Mutations of a minibinder against a Burkholderiaceae helix-turn-helix domain-containing protein

Target sequence: MDTNVFYRGLGSSVRRAREASRLTQEELAAAIGISRTSLTNMELGRQRVLVDQLAGIASTLKVSIESLIPEVQSSDGPDATDDFASMPAVSQFIRTMQTHDKSST

Starting binder, 89 residues: SSSSEEEREEILKEAEELLEIQKEAFRNPEEGINEETLRKIKEKINKIAEKMKEHGIDNPEEFKMLMMEILRLYRRIKILYKLIKENRQ

Computed backbone of the complex, before any changes:
Amino acid sequence: MDTNVFYRGLGSSVRRAREASRLTQEELAAAIGISRTSLTNMELGRQRVLVDQLAGIASTLKVSIESLIPEVQSSDGPDATDDFASMPAVSQFIRTMQTHDKSST
Amino acid sequence: SSSSEEEREEILKEAEELLEIQKEAFRNPEEGINEETLRKIKEKINKIAEKMKEHGIDNPEEFKMLMMEILRLYRRIKILYKLIKENRQ
Repeated sequence: MDTNVFYRGLGSSVRRAREASRLTQEELAAAIGISRTSLTNMELGRQRVLVDQLAGIASTLKVSIESLIPEVQSSDGPDATDDFASMPAVSQFIRTMQTHDKSST
Repeated sequence: SSSSEEEREEILKEAEELLEIQKEAFRNPEEGINEETLRKIKEKINKIAEKMKEHGIDNPEEFKMLMMEILRLYRRIKILYKLIKENRQ
């Protein structure tokens, strides 16, 4: 998992939410107590985002924190599915939903 | 009989309670998201899925939507957990 890919996705989500709320970078930066330059770098994925900053962004923009977290595709494959390997019922449920092939069972 | 309907309602209640537990974790991530919380949520997800299968709840659209949302939030909680650990470095 490339950390740079994650922070670019996170920054893009922040920018989208900010624009949807019609705030400038300067306004959001002021609201969460950072410089405009830091917010610009955050939105471009050039800077790590602290959990407290993310919480402040979510509160200011009136969105949930989870909505700002990008869907990260696992390039490792096996690691992404290992969390559900010990839960056969969940794995079966996911397969039913992913196939879109209708199954009565 | 009505026992099937009672079981359905109990499963729905458990799924909705899990959603609230997950949402609460997002309200204060540094206190609410840790290894123990992840383990508990994963265990509850598995228990709900097993109950759905055991009671023949194959394809009700309502359970499908609830389980999808539960899994979506769980993946976000895992990501936040990783971020919290990396931020404390």

The site combines a hydrophobic patch (target Phe6, Val51, Ile65 and Ile69), an acidic stretch (target Glu66, Glu71 and Asp83) and a second hydrophobic surface (target Phe84 to Met97). Binder helix 3 spans all three, with helix 2 beside target Met87 to Phe93. All structures and outcomes are computed, with effects on binding inferred from models of the complex rather than measured. Every mutation is made in the running best binder, initially the starting design.

Mutant 1. p.Lys42Tyr replaces a helix 2 lysine lying against target Met87, and p.Arg72Asn a helix 3 arginine that grazes target Glu66. The mutant underperforms in silico and is dropped. It cannot be placed reliably on the target. Removing positive charge near an acidic surface may be unfavorable, but the two mutations cannot be separated.

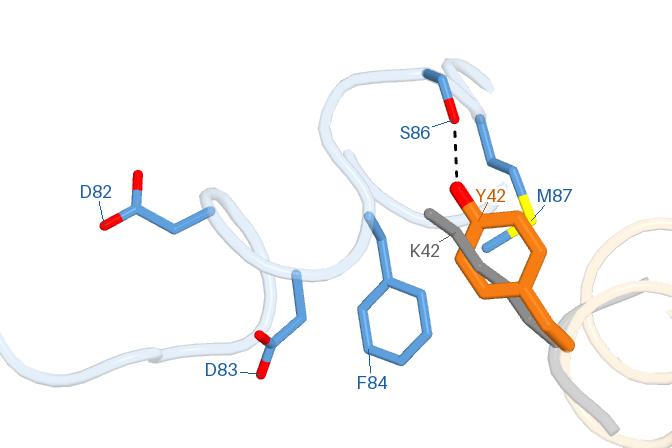
p.Lys42Tyr (old side chain gray, new orange) beside target Asp83, Phe84 and Met87 (blue). The close-ups each come from a single predicted structure, whose polar contacts are dashed; only those that persist from model to model count as bonds in the text.

Mutant 2. p.Asn46Glu alters a helix 2 residue that contacts target Met87. The change is predicted to stabilize the complex, and the mutant becomes the running best. Glu46 keeps that contact, reaches target Pro88 and Ala89, and hydrogen-bonds to the backbone of target Ala89 and Val90. These residues begin a helix, so the longer, negatively charged side chain probably caps its free backbone NH groups.

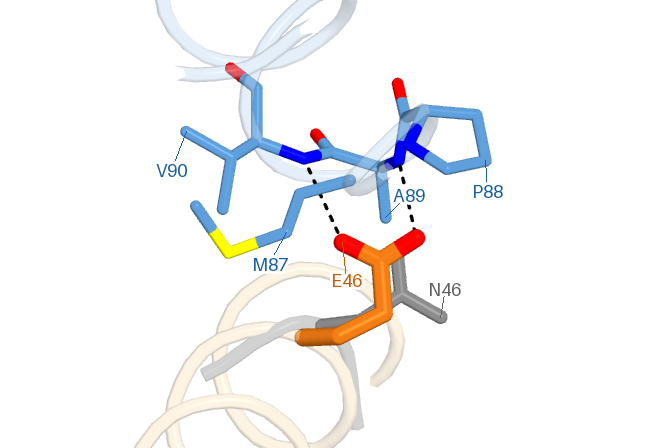
p.Asn46Glu with target Met87, Pro88, Ala89 and Val90.

Mutant 3. p.Asn59Tyr changes a loop residue with no persistent target contact, and p.Asn87Glu a helix 3 residue resting on target Leu50. This pair outperforms the running best in silico and is carried forward. Glu87 contacts target Leu50 and Val51 and hydrogen-bonds to the Val51 backbone, as Asn87 does in the starting model, while Tyr59 makes no lasting contact here. Glutamate may suit the exposed backbone better, although neither mutation is tested alone.

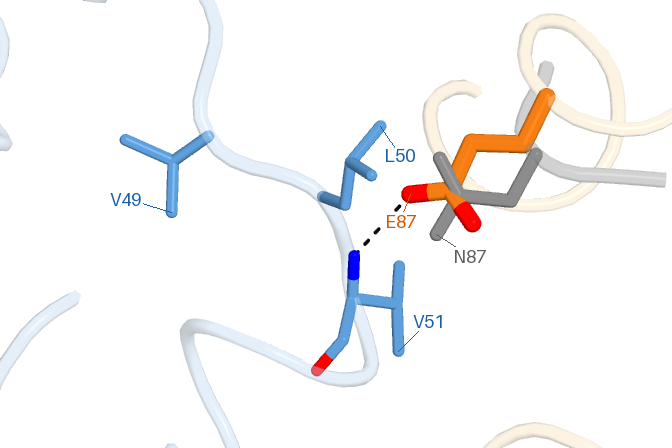
p.Asn87Glu with target Val49, Leu50 and Val51.

Mutant 4. p.Phe26Leu replaces a helix 1 ring touching target Glu66, and p.Arg75Tyr a helix 3 arginine against target Ala80 and Phe84. Predicted stability is essentially unchanged, so the running best stands. Leu26 adds target Ile65, and Tyr75 hydrogen-bonds to the backbone of target Ala80 while exchanging Phe84 for Asp83. Binder Glu46 loses its backbone hydrogen bonds, so gains and losses may cancel.

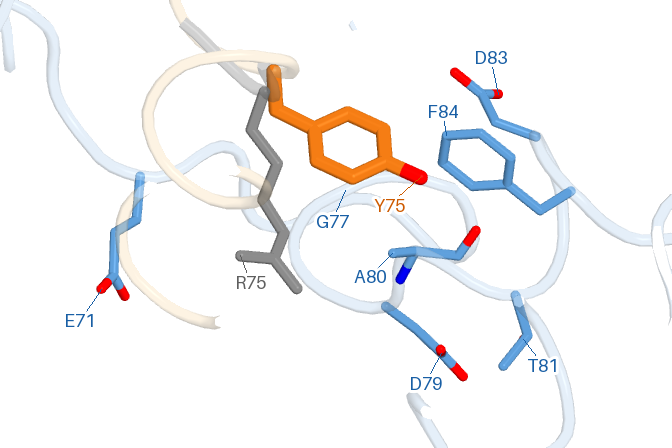
p.Arg75Tyr with target Glu71, Ala80, Asp83 and Phe84.

Mutant 5. p.Leu71Val shortens a helix 3 side chain nestled among target Phe84, Val90, Phe93 and Ile94. It is predicted to destabilize the complex and is not kept. Val71 reaches only target Phe84 and Ile94, and binder Glu46 again loses its backbone hydrogen bonds. Valine is probably too short to fill this hydrophobic cluster, and it also favors helices less than leucine does.

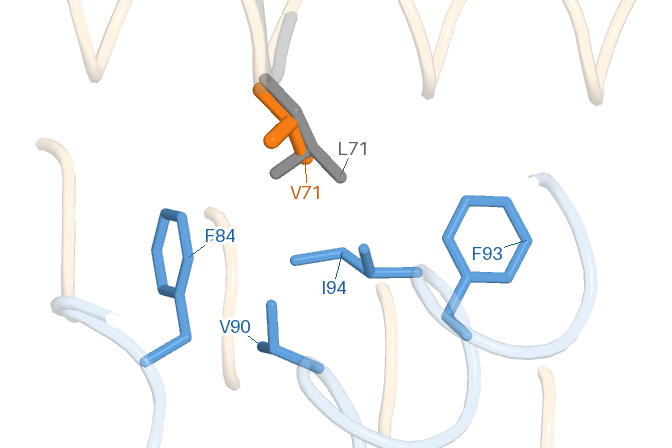
p.Leu71Val among target Phe84, Val90, Phe93 and Ile94.

Mutant 6. p.Phe26Leu returns with p.Lys42Gln, p.Ile45Met and p.Tyr74Phe. Beforehand, Phe26 touches target Glu66, Lys42 target Asp83 and Met87, and Ile45 target Met87; Tyr74 lies against target Ala80, Asp83 and Phe84 and hydrogen-bonds to Asp83. The combination outperforms in silico and becomes the running best. Met45 and Phe74 both contact target Phe84 and Met87, Gln42 retains Met87, and Leu26 adds target Ile65. Binder Tyr59 now reaches target Met97. Closer nonpolar packing plausibly outweighs the lost hydrogen bond, though no single mutation can be credited.

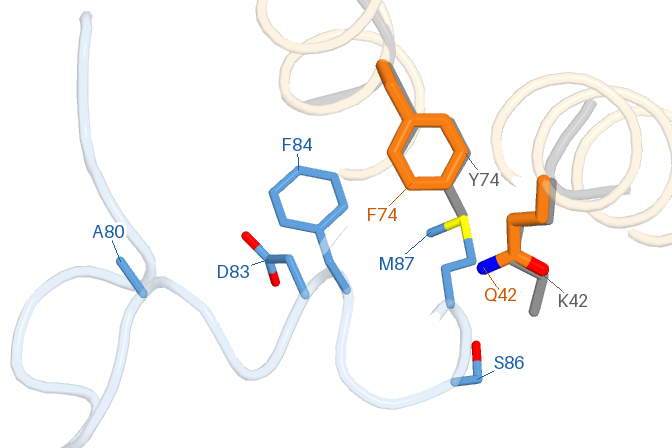
p.Tyr74Phe and p.Lys42Gln with target Asp83, Phe84 and Met87.

Mutant 7. p.Leu66Asn and p.Arg76Lys both fall in helix 3. Binder Leu66 has no regular target contact, whereas Arg76 lies along target Glu66 and Ile69, hydrogen-bonds to their backbone and forms a salt bridge with target Glu71. The pair underperforms in silico and is discarded. Lys76 preserves these interactions and Asn66 remains uninvolved, so contacts at the mutated positions do not explain the result. Asparagine may weaken the helix, or lysine may make poorer hydrogen bonds than arginine.

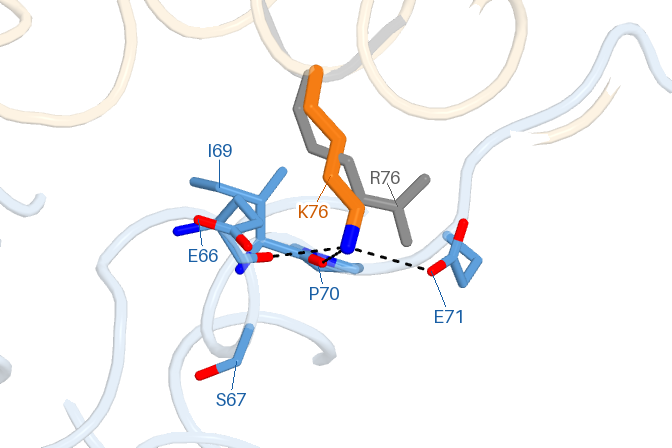
p.Arg76Lys with target Glu66, Ile69 and Glu71.

Mutant 8. p.Glu46Arg reverses the charge at the start of the target's Pro88 helix, and p.Tyr59Leu removes a ring now contacting target Phe93, Thr96 and Met97. They accompany p.Leu73Gln, beside target Glu66, and p.Ile84Trp, beside target Val51. The set is predicted to destabilize the complex severely and is rejected. No dependable binding mode emerges. Arginine cannot accept hydrogen bonds from backbone NH groups as glutamate does, which is one possible cause among several.

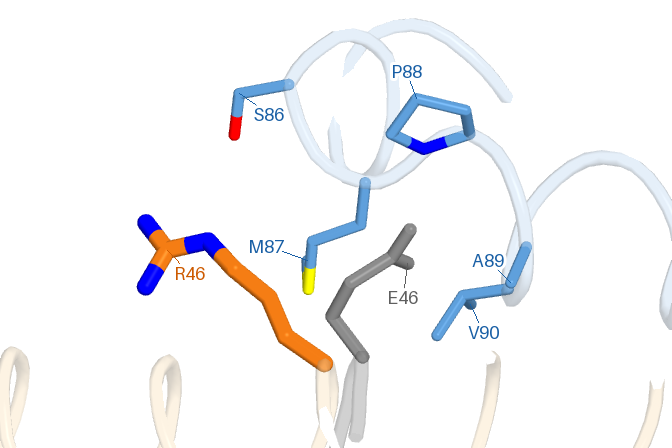
p.Glu46Arg near target Met87 to Val90, with the mutant superimposed on the earlier pose.

Mutant 9. p.Arg76Phe puts an aromatic ring in place of the arginine that engages target Glu71 and the backbone of target Glu66 and Ile69. In silico it underperforms by a wide margin, and Arg76 stays. Phe76 still touches target Glu66 and Ile69 but forms neither the hydrogen bonds nor the salt bridge, and binder Leu26 and Leu73 lose contact with target Glu66. The position appears to need a positively charged hydrogen-bond donor, which bulk cannot replace.

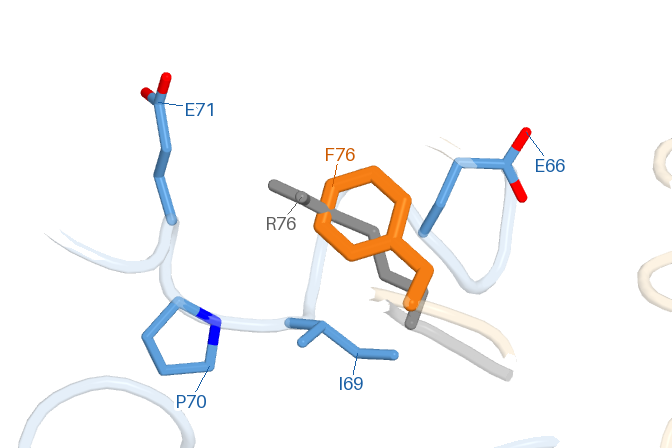
p.Arg76Phe with target Glu66, Ile69, Pro70 and Glu71.

Mutant 10. p.Leu80Val trims a helix 3 residue that spans target Val51, Ile65 and Ile69. The mutant underperforms in silico, leaving the running best unchanged. Val80 retains only target Val51. As at binder position 71, the shorter side chain probably leaves a hydrophobic hollow partly empty.

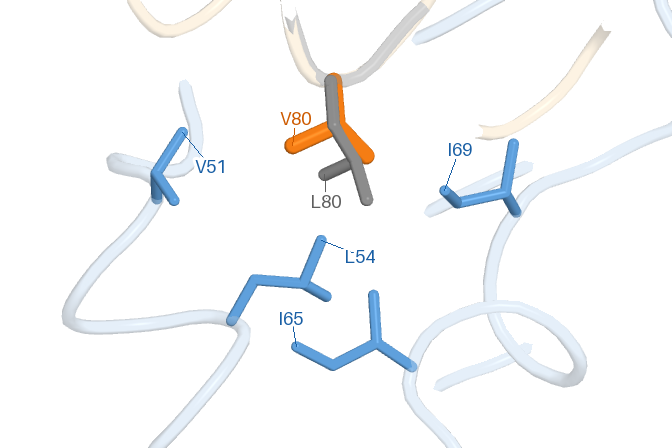
p.Leu80Val with target Val51, Leu54, Ile65 and Ile69.

Mutant 11. p.Gln42Val, p.Met45Glu and p.Ala49Leu alter the face of helix 2 that covers target Phe84, Met87, Ala89 and Val90, while p.Arg76Lys again changes the partner of target Glu71. Together they are predicted to destabilize the complex and are set aside. The binder shifts: Val42 and Leu49 have no stable contacts, Glu45 only brushes target Val90, and binder Glu46 loses its hydrogen bond to target Ala89. Lys76 keeps its interactions. A charge on the nonpolar surface, or crowding at position 49, may displace helix 2.

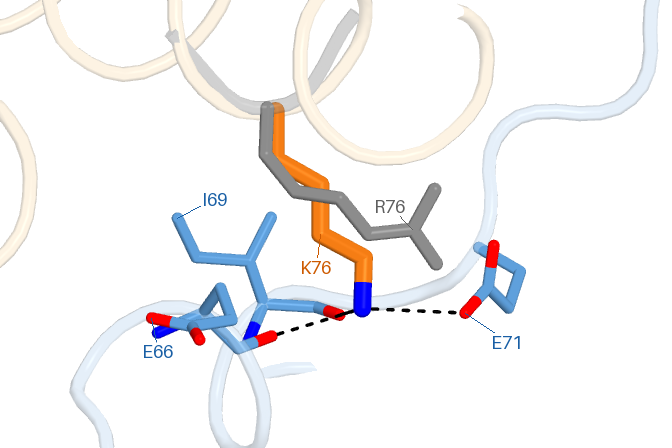
p.Arg76Lys with target Glu66, Ile69 and Glu71, with the old binder superimposed on the new pose.

Mutant 12. p.Ile57Phe and p.Phe63Pro change residues in marginal contact with target Thr96 and Phe93, respectively. p.Leu80Ile alters the side chain spanning target Val51, Ile65 and Ile69, and p.Glu87Met the one hydrogen-bonded to the Val51 backbone. The mutant underperforms badly in silico and is abandoned. Its position on the target is uncertain. Proline may distort helix 3, and methionine lacks a carboxylate to accept hydrogen bonds, but their contributions are unresolved.

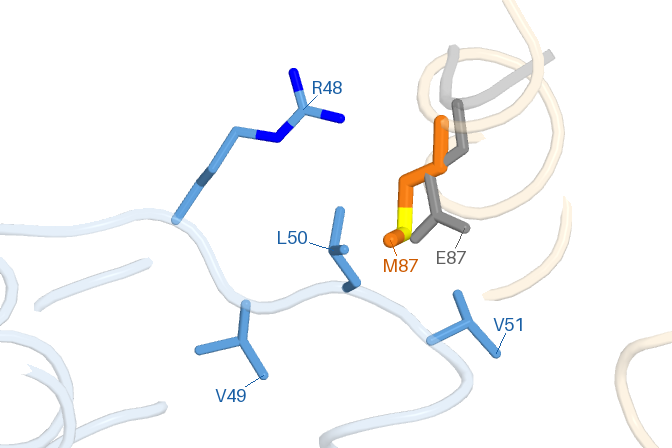
p.Glu87Met near target Arg48 to Val51, with the mutant superimposed on the earlier pose.

Mutant 13. p.Glu30Gln neutralizes a loop residue touching target Val51, and p.Glu50Asp shortens a helix 2 residue touching target Ala89. The mutant performs comparably in silico and is not adopted. Both contacts persist, and Gln30 adds a hydrogen bond to target Asp52. An exposed hydrogen bond at the rim competes with water, which may explain the lack of net benefit.

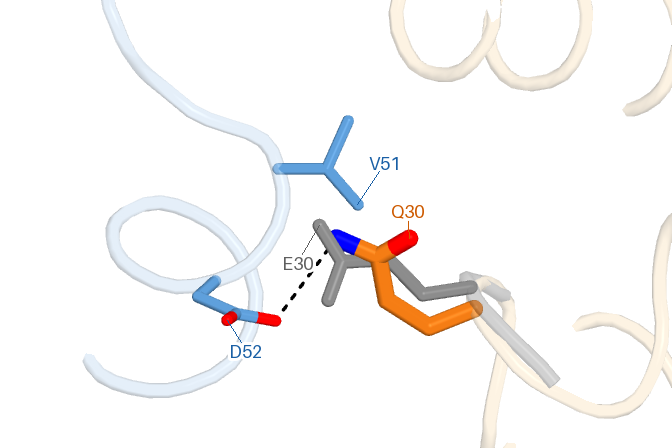
p.Glu30Gln with target Val51 and Asp52.

Mutant 14. p.Pro29Tyr changes a loop residue against target Ile65, and p.Lys64Leu a helix 3 residue against target Met97. p.Phe74Lys replaces the ring on target Phe84 and Met87, and p.Ile79Ser the side chain on target Phe6 and Ile69. A large destabilization of the complex is predicted, and none is retained. Modelling yields no trustworthy arrangement. Introducing polar residues into both hydrophobic regions is a plausible, though untested, explanation.

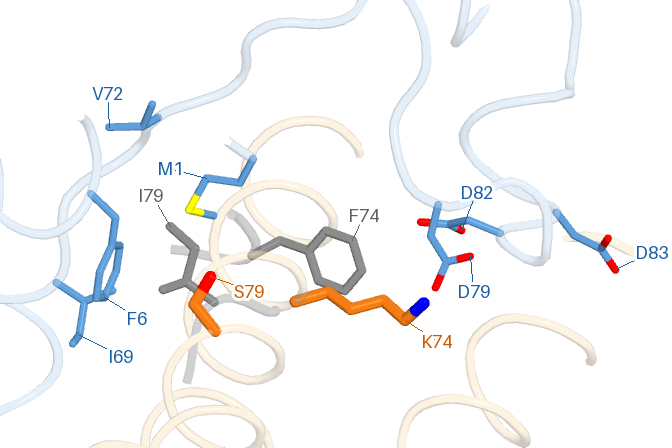
p.Ile79Ser and p.Phe74Lys with target Phe6, Ile69, Asp82 and Asp83.

Mutant 15. p.Gln42Val and p.Glu46Met change residues beside target Met87, the latter being the helix-capping glutamate. p.Leu80Met and p.Leu83Val change leucines that together cover target Phe6, Val51, Ile65 and Ile69. The mutant falls far below the running best in silico and is dropped. The complex is too uncertain to assign contacts. Loss of the cap and reshaping of the leucine surface could both contribute.

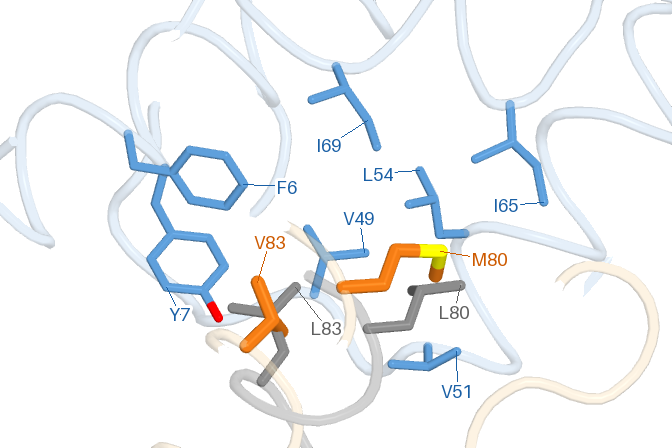
p.Leu80Met and p.Leu83Val with target Phe6, Val51, Ile65 and Ile69.

Mutant 16. p.Ile84Met replaces a helix 3 residue resting on target Val51. It is predicted to leave stability about the same, so Ile84 remains. Met84 keeps the contact, suggesting that either nonpolar side chain suits this position.

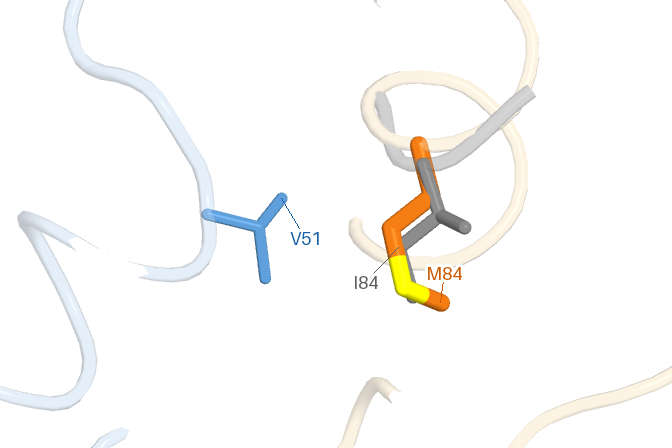
p.Ile84Met with target Val51.

The best design overall is mutant 6, which carries p.Phe26Leu, p.Lys42Gln, p.Ile45Met, p.Asn46Glu, p.Asn59Tyr, p.Tyr74Phe and p.Asn87Glu. It far outperforms the starting design in silico, and its interface is predicted with confidence.

Final sequence: SSSSEEEREEILKEAEELLEIQKEALRNPEEGINEETLRKIQEKMEKIAEKMKEHGIDYPEEFKMLMMEILRLFRRIKILYKLIKEERQ

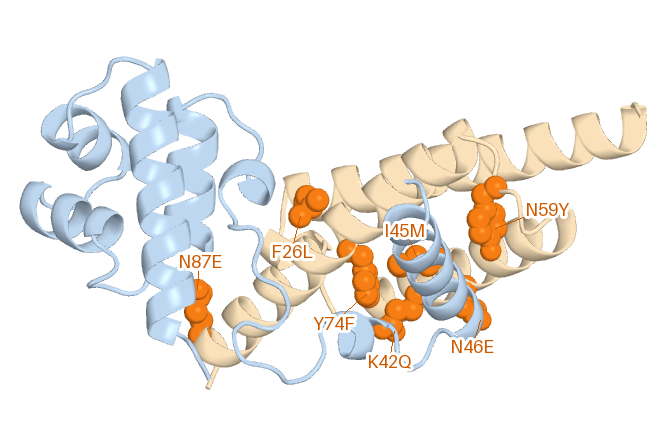
The final complex, with the target pale blue, the binder pale orange and side chains that differ from the start as orange spheres.

The predictions favor a binder that fills both hydrophobic regions and anchors polar side chains on exposed target backbone. Single mutations give the clearest support to four binder positions: glutamate at 46 to cap the helix at target Ala89 and Val90, arginine at 76 for target Glu71 and the nearby backbone, and leucines at 71 and 80, long enough to span their hydrophobic clusters. Evidence from combined mutations also favors nonpolar Met45 and Phe74 over target Phe84 and Met87, Ile79 and Leu83 against target Phe6, a small residue at 49, and Glu87 at the target Val51 backbone. Binder positions 30, 50 and 84 appear to tolerate conservative changes. The predictions argue against valine at 71 or 80 and an aromatic ring at 76 and, less directly, against removing the carboxylate at 46, placing polar residues on the hydrophobic regions or introducing proline into helix 3.